# A nanobody against a Pedobacter intein-encoded endonuclease-like protein

The surface covered by this nanobody was a largely hydrophobic stretch of β-strands, bordered by loops bearing polar and charged side chains. It belonged to an intein-encoded DNA endonuclease-like protein from Pedobacter, and the sequence used may be one domain of that protein. Nothing was measured in the laboratory: all structures and effects on binding are computed predictions.

Target sequence: MSNATSLPFEICTKVISEVEVGEVVANLGKILEIEEAPQAYCLVIERLGEKQVIKFEKHTLLILISNENVIHMNMEGEI

Starting nanobody: QVQLQESGGGLVQAGGSLRLSCAASGRTSSIQLMAWFRQTPGKEREFVAAIFWSSGDTLYADSVKGRLTISRGNAKNTVSLQMNVLKPDDTAVYYCAALAEDSDLMKAYWGQGTQVTVSS

Structure prediction before any mutation:
Amino acid sequence: MSNATSLPFEICTKVISEVEVGEVVANLGKILEIEEAPQAYCLVIERLGEKQVIKFEKHTLLILISNENVIHMNMEGEI
Amino acid sequence: QVQLQESGGGLVQAGGSLRLSCAASGRTSSIQLMAWFRQTPGKEREFVAAIFWSSGDTLYADSVKGRLTISRGNAKNTVSLQMNVLKPDDTAVYYCAALAEDSDLMKAYWGQGTQVTVSS
């Protein structure tokens, strides 16, 4: 989202087998769960409080951002 | 089921400009993003720039910010990489990539690469 990109961030890429819970995939969101299946990696990703499950082909390169300031406030004092 | 074809590479003097293009064909309706990567001999493939299809948002590696610009091309399912103020360090094979959904599985597709050589 254009409004979310006003904050500083660092960019790296990783093969999907090397990503970790808590890392943020560019334009998709924060990784909450990772499950390796025979033909795919299944990631549970959270963006703006909504979760989705996305399956990726193995060996996919993902673009990761260090954007810890994007998600930090809601009305209840949670991320 | 996505095929990518790069074009526009070549030899250019330092300080010069070059425009790369990448055309996607096949099952292009499910493309989520397109990107450019580059690789020099003996090194790992390096991220350069990406454009996210639905939002139009762009993302750049720090080493290229302000000099390289990714944009949607005029032709359908095409992206361009405008490369300005080129440096010898920009010499590499440039690969176009697309991330697209195929039968509920996100797959990465790659072109064959195009050589960019920046002479001093």
């Amino acid at each position: 989202m254009s409004n979310a990109t006003s904050l500083p961030f660092e960019i790296c890429t990783k093969v999907i087998s090397e990503v970790e819970v808590g890392e943020v995939v560019a334009n998709l969101g924060k990784i909450l769960e990772i499950e390796e299946a025979p033909q795919a990696y299944c990631l549970v990703i959270e963006r703006l409080g909504e979760k989705q499950v996305i399956k990726f082909e193995k060996h996919t390169l993902l673009i990761l951002i260090s954007n810890e300031n994007v998600i930090h406030m809601n009305m209840e004092g949670e991320i | 089921q996505v095929q990518l074809q790069e074009s526009g590479g070549g030899l250019v003097q330092a300080g010069g400009s070059l425009r790369l293009s990448c055309a996607a064909s096949g099952r292009t309706s499910s493309i989520q993003l397109m990107a450019w990567f580059r690789q020099t001999p003996g090194k790992e493939r390096e991220f350069v720039a990406a454009i996210f299809w639905s939002s139009g948002d762009t993302l750049y590696a720090d080493s290229v910010k302000g000099r390289l610009t990714i944009s949607r091309g005029n032709a359908k399912n095409t992206v361009s990489l405008q490369m300005n103020v080129l440096k010898p360090d920009d010499t590499a094979v440039y690969y176009c990539a697309a991330l697209a959904e195929d039968s509920d599985l996100m797959k990465a597709y790659w072109g064959q690469g195009t050589q960019v050589t920046v002479s001093s």

Residues are numbered sequentially along each chain, without an antibody numbering scheme. At the start, the binder's framework residues F37, F47 and W110 covered target I11, T13, L61 and I63. CDR2 reached target I11, A26 and N27, while CDR3 ran along target K55 to E57. Each step made replacements in the binder and was compared with the working design, the best up to that point.

## Step 1: S55N and M106L

With S55N in CDR2 and M106L in CDR3, the modelled interface deteriorated. Binder S55 had grazed target N27, while M106 had rested against target F56 and formed backbone hydrogen bonds with target K55 and E57. The variant could not be placed reliably, so no new contacts were available to explain the decline.

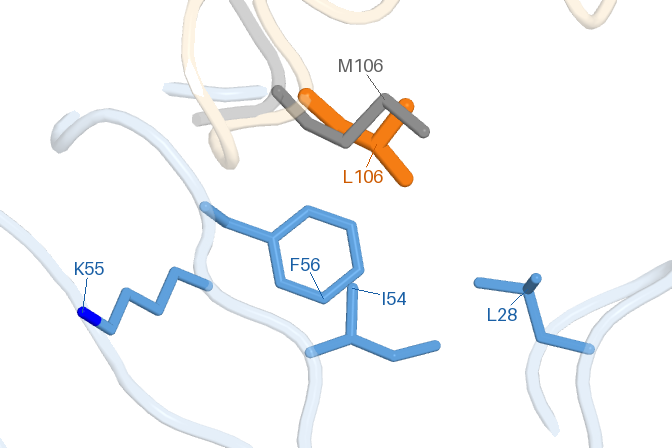
M106L near target L28, I54, K55 and F56, with the old side chain gray, the new one orange and target residues blue. Only one of the repeated predictions is pictured each time, with dashes for its possible hydrogen bonds; the discussion ignores those that don't recur across predictions.

## Step 2: F52Y and L59I

The CDR2 replacements F52Y and L59I were expected to reduce affinity. Binder F52 had lain against target A26 and N27, and L59 against target I11. An added hydroxyl or a shifted branch point may have disturbed that fit, but the variant's position was too uncertain to tell.

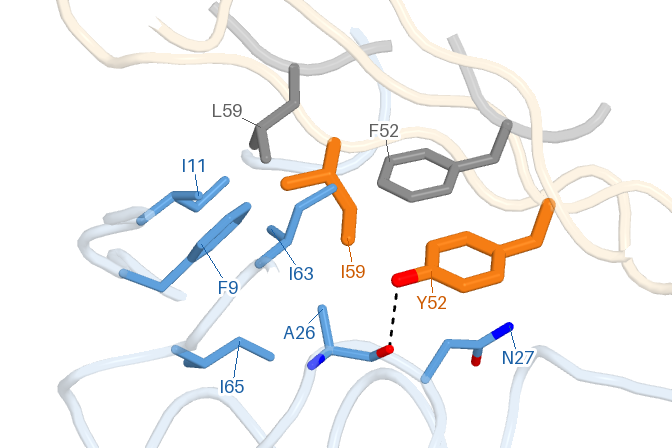
L59I and F52Y among target I11, A26, N27, I63 and I65.

## Step 3: D57V and A108T

D57V in CDR2 and A108T in CDR3 improved the modelled interface, and both entered the working design. Binder D57 had lacked a stable partner, whereas valine met target I79. Binder A108 had only brushed target T60, whereas threonine hydrogen-bonded to the backbone of target L61. Binder L33 also gained contact with target I63, and the M106 backbone bonded to target T60. Added nonpolar contact and a satisfied backbone group could both have helped; neither replacement was tested alone.

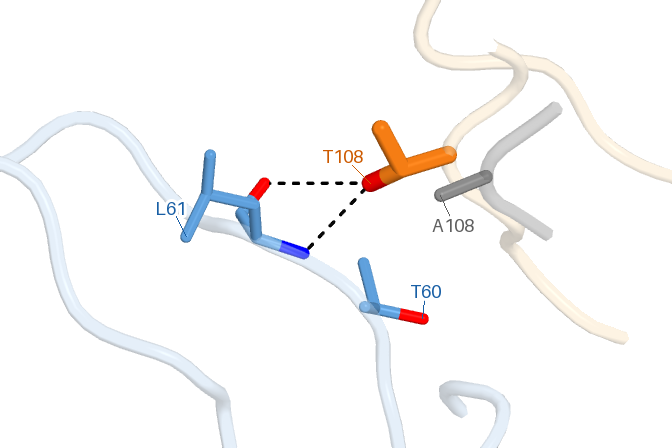
A108T beside target T60 and L61.

## Step 4: L105K and K107P

Introducing L105K and K107P into CDR3 was expected to reduce affinity greatly. Binder L105 had lain across target K55, F56 and E57, with K107 also against E57, and the variant had no dependable placement. Lysine may have brought an unwelcome charge near target K55, and proline may have distorted the backbone beside the bonds made by binder M106.

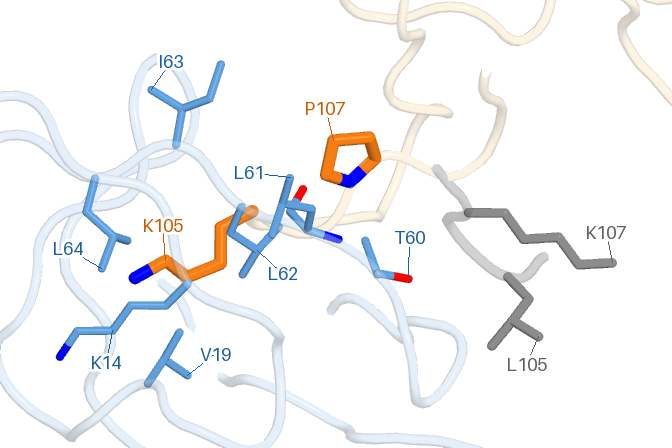
L105K and K107P, laid onto the earlier design's pose, with target K14, V19 and T60 to L64.

## Step 5: F52Y and L105S

The modelled interface deteriorated when F52Y in CDR2 was combined with L105S in CDR3. No reliable complex emerged to show what became of the old contacts with target A26, N27 and K55 to E57. Serine offers much less nonpolar surface than leucine, a plausible cost, but F52Y had also been part of an earlier decline.

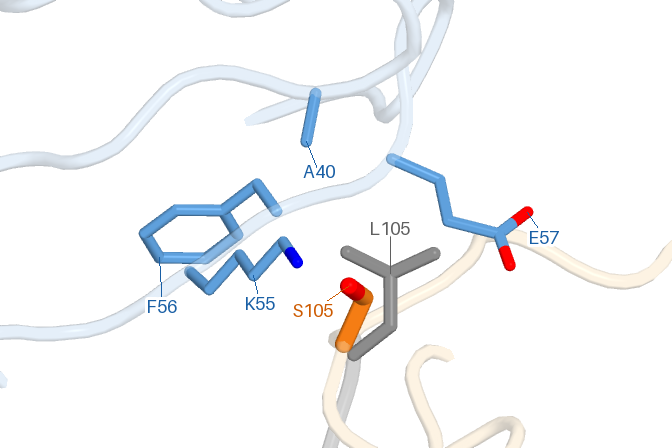
L105S near target A40, K55, F56 and E57.

## Step 6: V57I

V57I in CDR2 left expected affinity about the same and was not kept. Valine had touched target I79, and the slightly longer isoleucine touched target M73 instead, apparently trading one hydrophobic partner for an equivalent one.

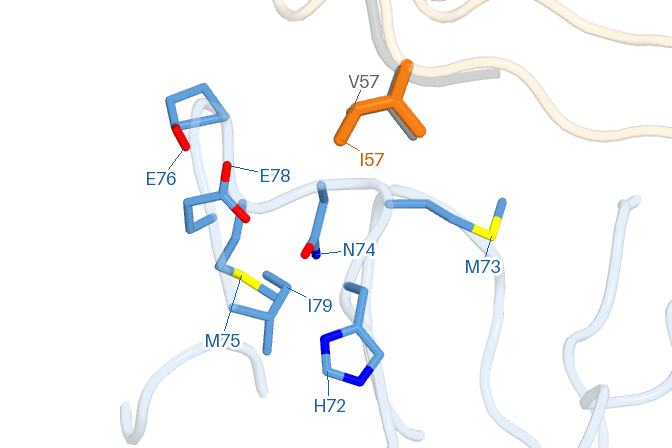
V57I beside the target segment from H72 to I79.

## Step 7: M106Q

The modelled interface held steady with M106Q in CDR3, and methionine stayed. Glutamine preserved the backbone bonds to target K55, E57 and T60, and touched target I54 as well as F56. Binder F47, however, lost target I63. Tolerance of a polar side chain suggested that much of this position's contribution came from its backbone.

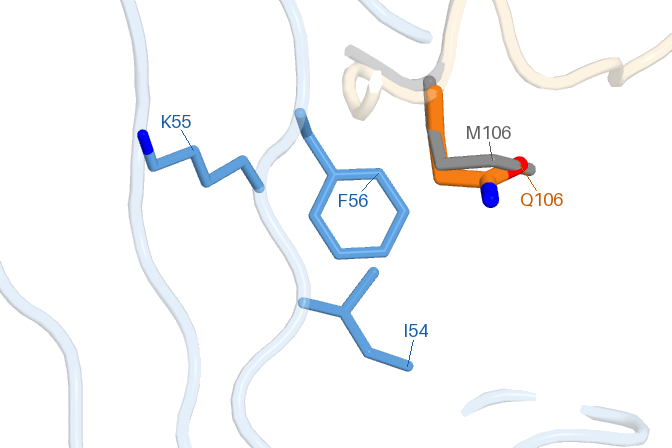
M106Q next to target I54, K55 and F56.

## Step 8: M106F

M106F, at the same CDR3 position, brought no expected change in affinity and was set aside. The ring reached target I54 and F56, and the backbone pairing with target K55 and E57 survived, but the bond to target T60 did not. That loss may have offset the extra hydrophobic contact.

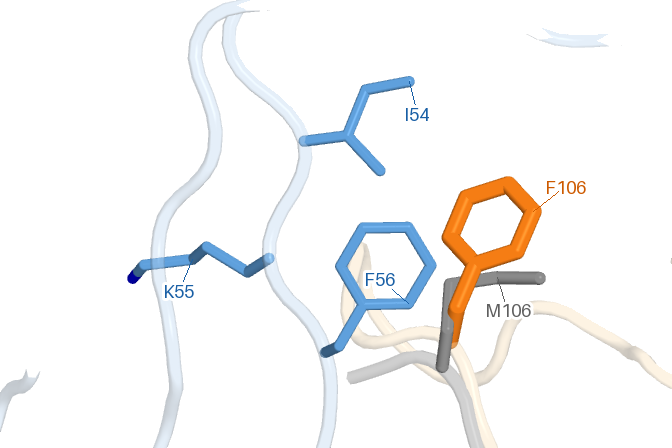
M106F next to target I54, K55 and F56.

## Step 9: A50P

After A50P in CDR2, the modelled interface was no better or worse, so alanine remained. The binder shifted on the target, yet proline, like alanine, only skimmed target I63. Its ring seemed to add no useful contact.

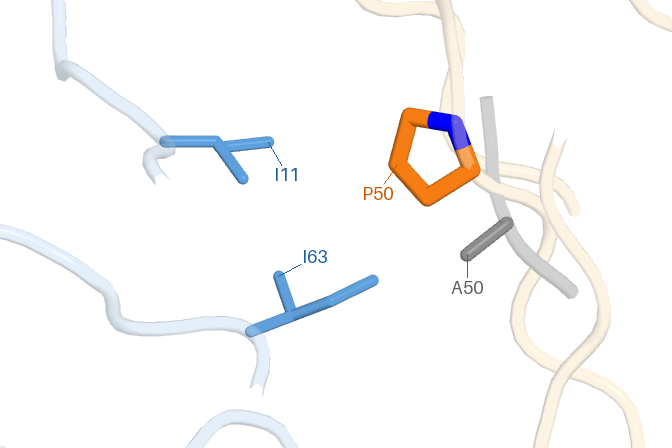
A50P near target I11 and I63.

## Step 10: L105G and K107Y

A reduction in affinity was expected from L105G and K107Y in CDR3. Glycine removed the side chain that had spanned target K55 to E57, and tyrosine removed a positive charge beside target E57. Either could have mattered, and the variant's placement was unreliable. Every variant so far without binder L105 had declined, though always with a second replacement.

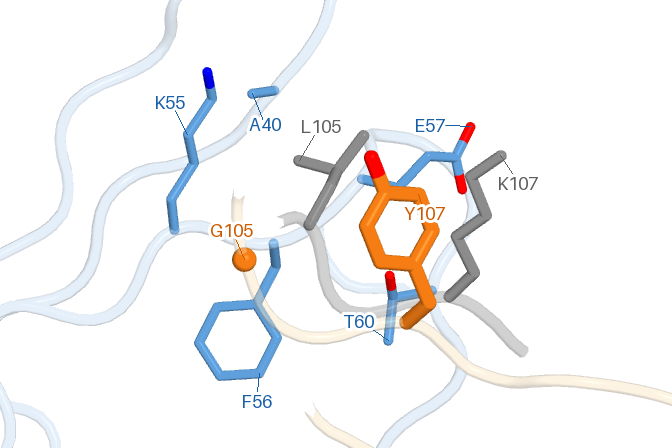
L105G and K107Y with target A40, K55, F56, E57 and T60.

## Step 11: M106I and K107S

Pairing M106I with K107S in CDR3 left the modelled interface essentially level, and neither was adopted. Isoleucine kept methionine's backbone bonds and its contact with target F56, and added target I54. Serine only grazed target E57 and T60, where lysine had rested against E57. Binder K107 thus appeared dispensable, at least alongside isoleucine.

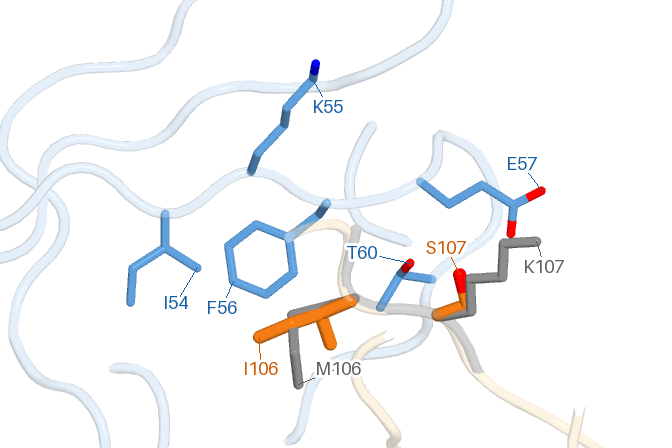
M106I and K107S along target I54 to E57 and T60.

## Step 12: S55N and M106L

S55N in CDR2 and M106L in CDR3, now made alongside V57 and T108, were expected to enhance affinity greatly, and both were carried forward. Binder N55 hydrogen-bonded to target N27, which serine had only brushed. Binder L106 retained the backbone bonds and lay against target I54 as well as F56, although binder F47 lost target I63.

Other residues at binder position 106 had reached target I54 without benefit, so the gain may have come from the new bond, leucine's particular shape, or both. The same pair had fared worse in step 1, which suggests that it depended on one or both replacements from step 3.

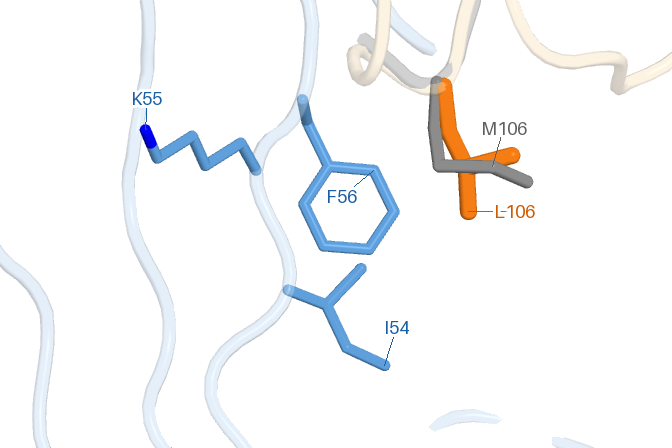
M106L next to target I54, K55 and F56.

## Step 13: Q32N

The modelled interface improved with Q32N in CDR1, which joined the working design. Glutamine had made no lasting contact. Asparagine settled against target N27, with hydrogen bonds involving the backbone of each residue, so the shorter amide probably fitted this loop better. Binder S54 took over from N55 in bonding to target N27, binder L33 gained target A26, and binder F47 regained target I63.

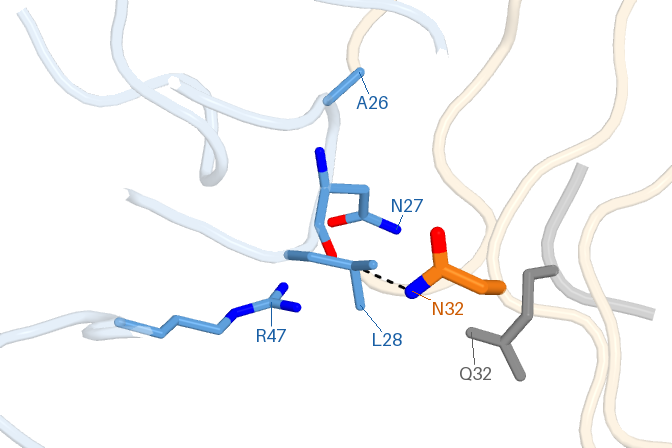
Q32N with target A26, N27, L28 and R47.

## Step 14: F52H

Expected affinity hardly moved with F52H in CDR2, and phenylalanine was retained. Histidine stayed against target N27 but gave up target A26, instead touching and hydrogen-bonding to target N74. The polar contact seemed to compensate for the nonpolar one without surpassing it.

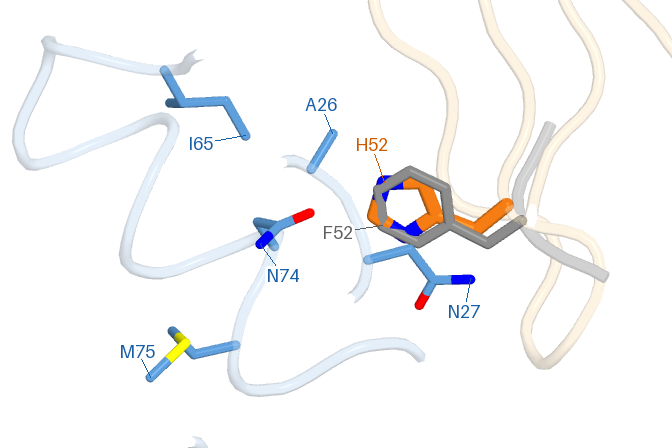
F52H among target A26, N27, I65, N74 and M75.

## Step 15: L33M and L106V

L33M in CDR1 together with L106V in CDR3 made the modelled interface deteriorate. Methionine kept target I63 but lost target A26. In the working design, binder L106 by now reached target L28, I54 and F56; valine kept the backbone bonds but, of those side chains, reached only F56. Binder N32 also lost its hold on target N27, while N55 regained its bond there. Thinner packing beside the target's A26 to L28 segment may have loosened CDR1.

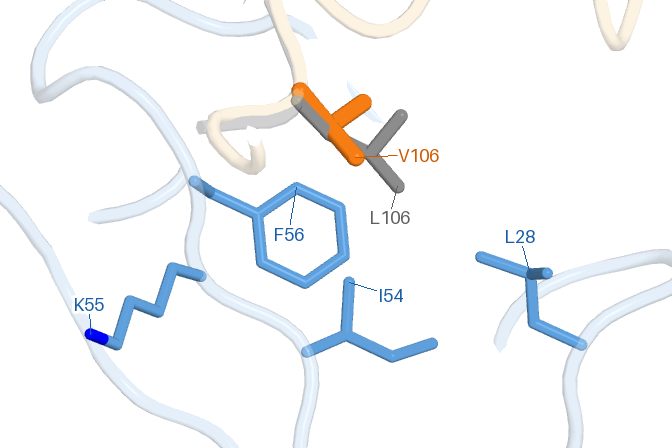
L106V near target L28, I54, K55 and F56.

## Step 16: L105F and L106Q

The CDR3 pair L105F and L106Q was expected to reduce affinity sharply. Phenylalanine kept target K55 and E57 but exchanged target F56 for A40. Glutamine held target F56 and the backbone pairing, yet lost target L28, I54 and the bond to T60. Binder N32 again let go of target N27. Glutamine had matched methionine in step 7, so the cost probably lay in giving up leucine's fit, in the bulkier neighbor, or in both.

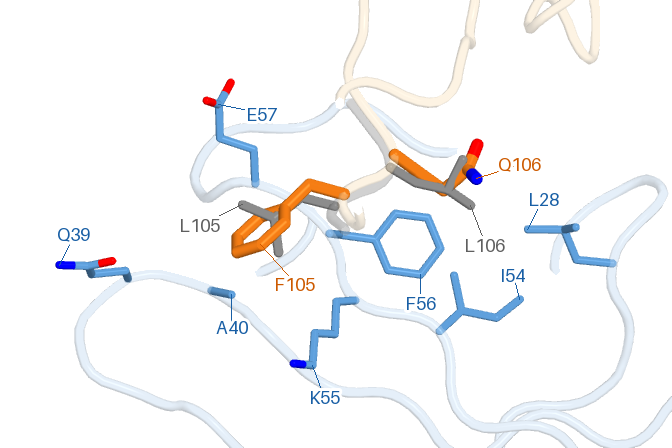
L106Q and L105F with target L28, A40 and I54 to E57.

## Step 17: F52P and S103G

The modelled interface was about as good with F52P in CDR2 and S103G in CDR3, and the working design stood. Proline kept target N27 but lost target A26, while binder V57 picked up target M73, possibly in compensation. Neither serine nor glycine at binder position 103 engaged the target consistently.

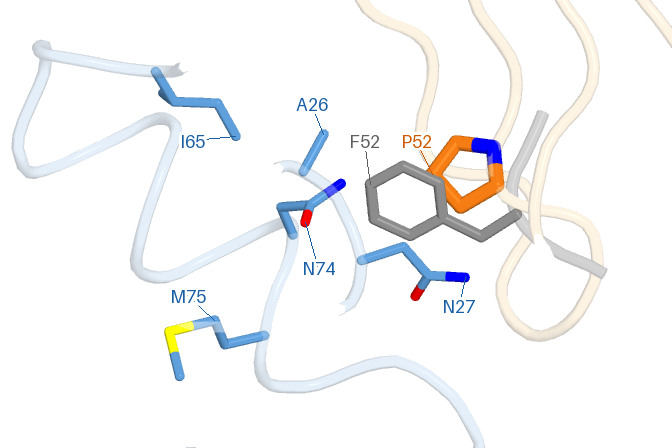
F52P among target A26, N27, I65, N74 and M75.

## Step 18: F52P

On its own, F52P again left expected affinity much the same and was not adopted. Proline touched only target N27, and binder V57 met target M73. Binder K65 formed a salt bridge with target E10, but binder D62 came close to the same negative charge, perhaps cancelling the benefit. An aromatic ring appeared unnecessary at this CDR2 position.

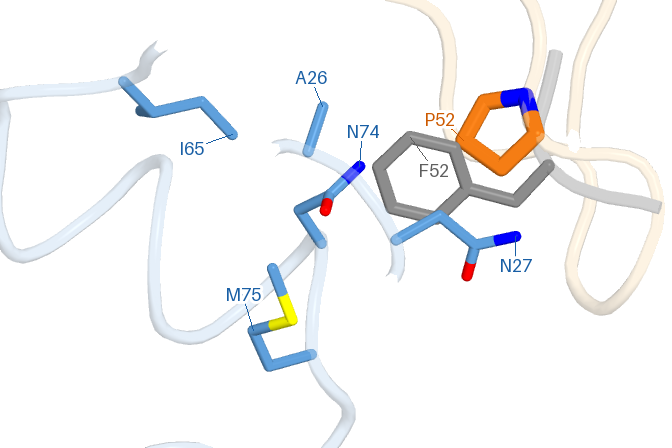
F52P as a single replacement, with target A26, N27, I65, N74 and M75.

## Step 19: L33I and E101T

L33I in CDR1 and E101T in CDR3 made little difference to the modelled interface, and neither was kept. Isoleucine retained target A26 and exchanged target I63 for N27, while binder L59 lost target I65. Binder position 101 had no regular partner before or after. The contacts did not show why these losses cost so little.

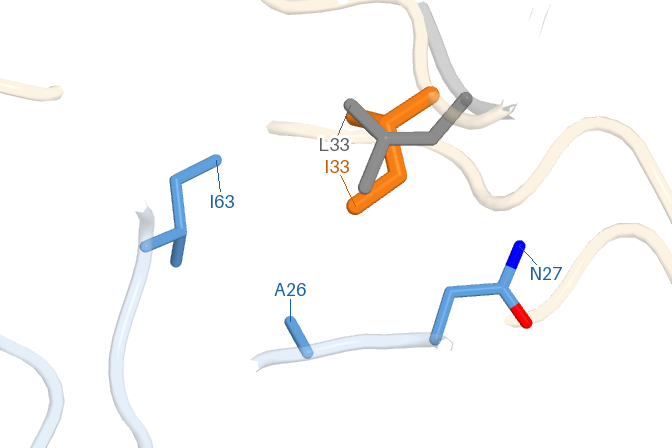
L33I near target A26, N27 and I63.

## The resulting design

The best design overall came from step 13 and carried Q32N, S55N, D57V, M106L and A108T. Its interface was modelled with confidence, and its expected affinity was far higher than that of the starting nanobody.

Final nanobody: QVQLQESGGGLVQAGGSLRLSCAASGRTSSINLMAWFRQTPGKEREFVAAIFWSNGVTLYADSVKGRLTISRGNAKNTVSLQMNVLKPDDTAVYYCAALAEDSDLLKTYWGQGTQVTVSS

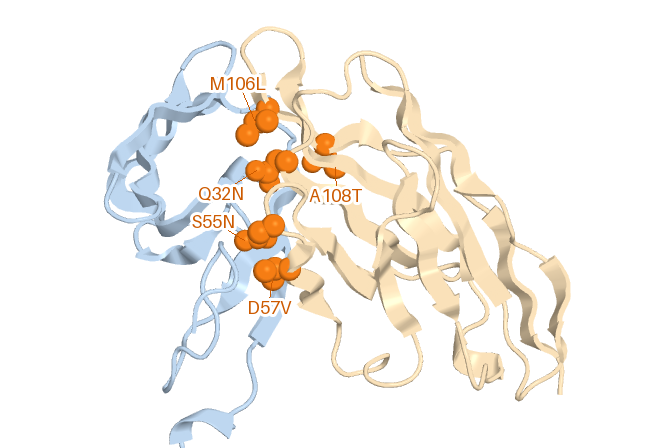
The whole final complex, with the target pale blue, the binder pale orange and side chains that differ from the start as orange spheres.

## What the predictions favor on this target

The predictions favored a CDR3 whose backbone paired with target K55 and E57 at binder position 106. The preferred side chain there was leucine, reaching target L28, I54 and F56. Binder L105 lay across target K55 to E57, and T108 offered a small hydrogen-bonding side chain to the backbone of target L61.

The target's hydrophobic strands were best covered by aromatic and aliphatic residues: binder F37 and W110 on target L61, with F37 also on T13; binder F47, L59 and L33 over target I11, I63 and I65; and binder L99 on target L62. Target N27 favored short polar partners, namely binder N32 and S54. Binder N55 and V57 arrived in favorable pairs but had no steady contacts in the final model, leaving their individual value uncertain.

Binder position 52 tolerated histidine and proline, and positions 101 and 103 appeared to contribute little. The predictions argued against replacing binder L105, putting tyrosine at 52 or proline at 107, or swapping L106 for valine or glutamine, although each of these warnings rests on paired replacements. Above all, they disfavored changes that thinned the packing around target L28 and I54 and released binder N32 from target N27.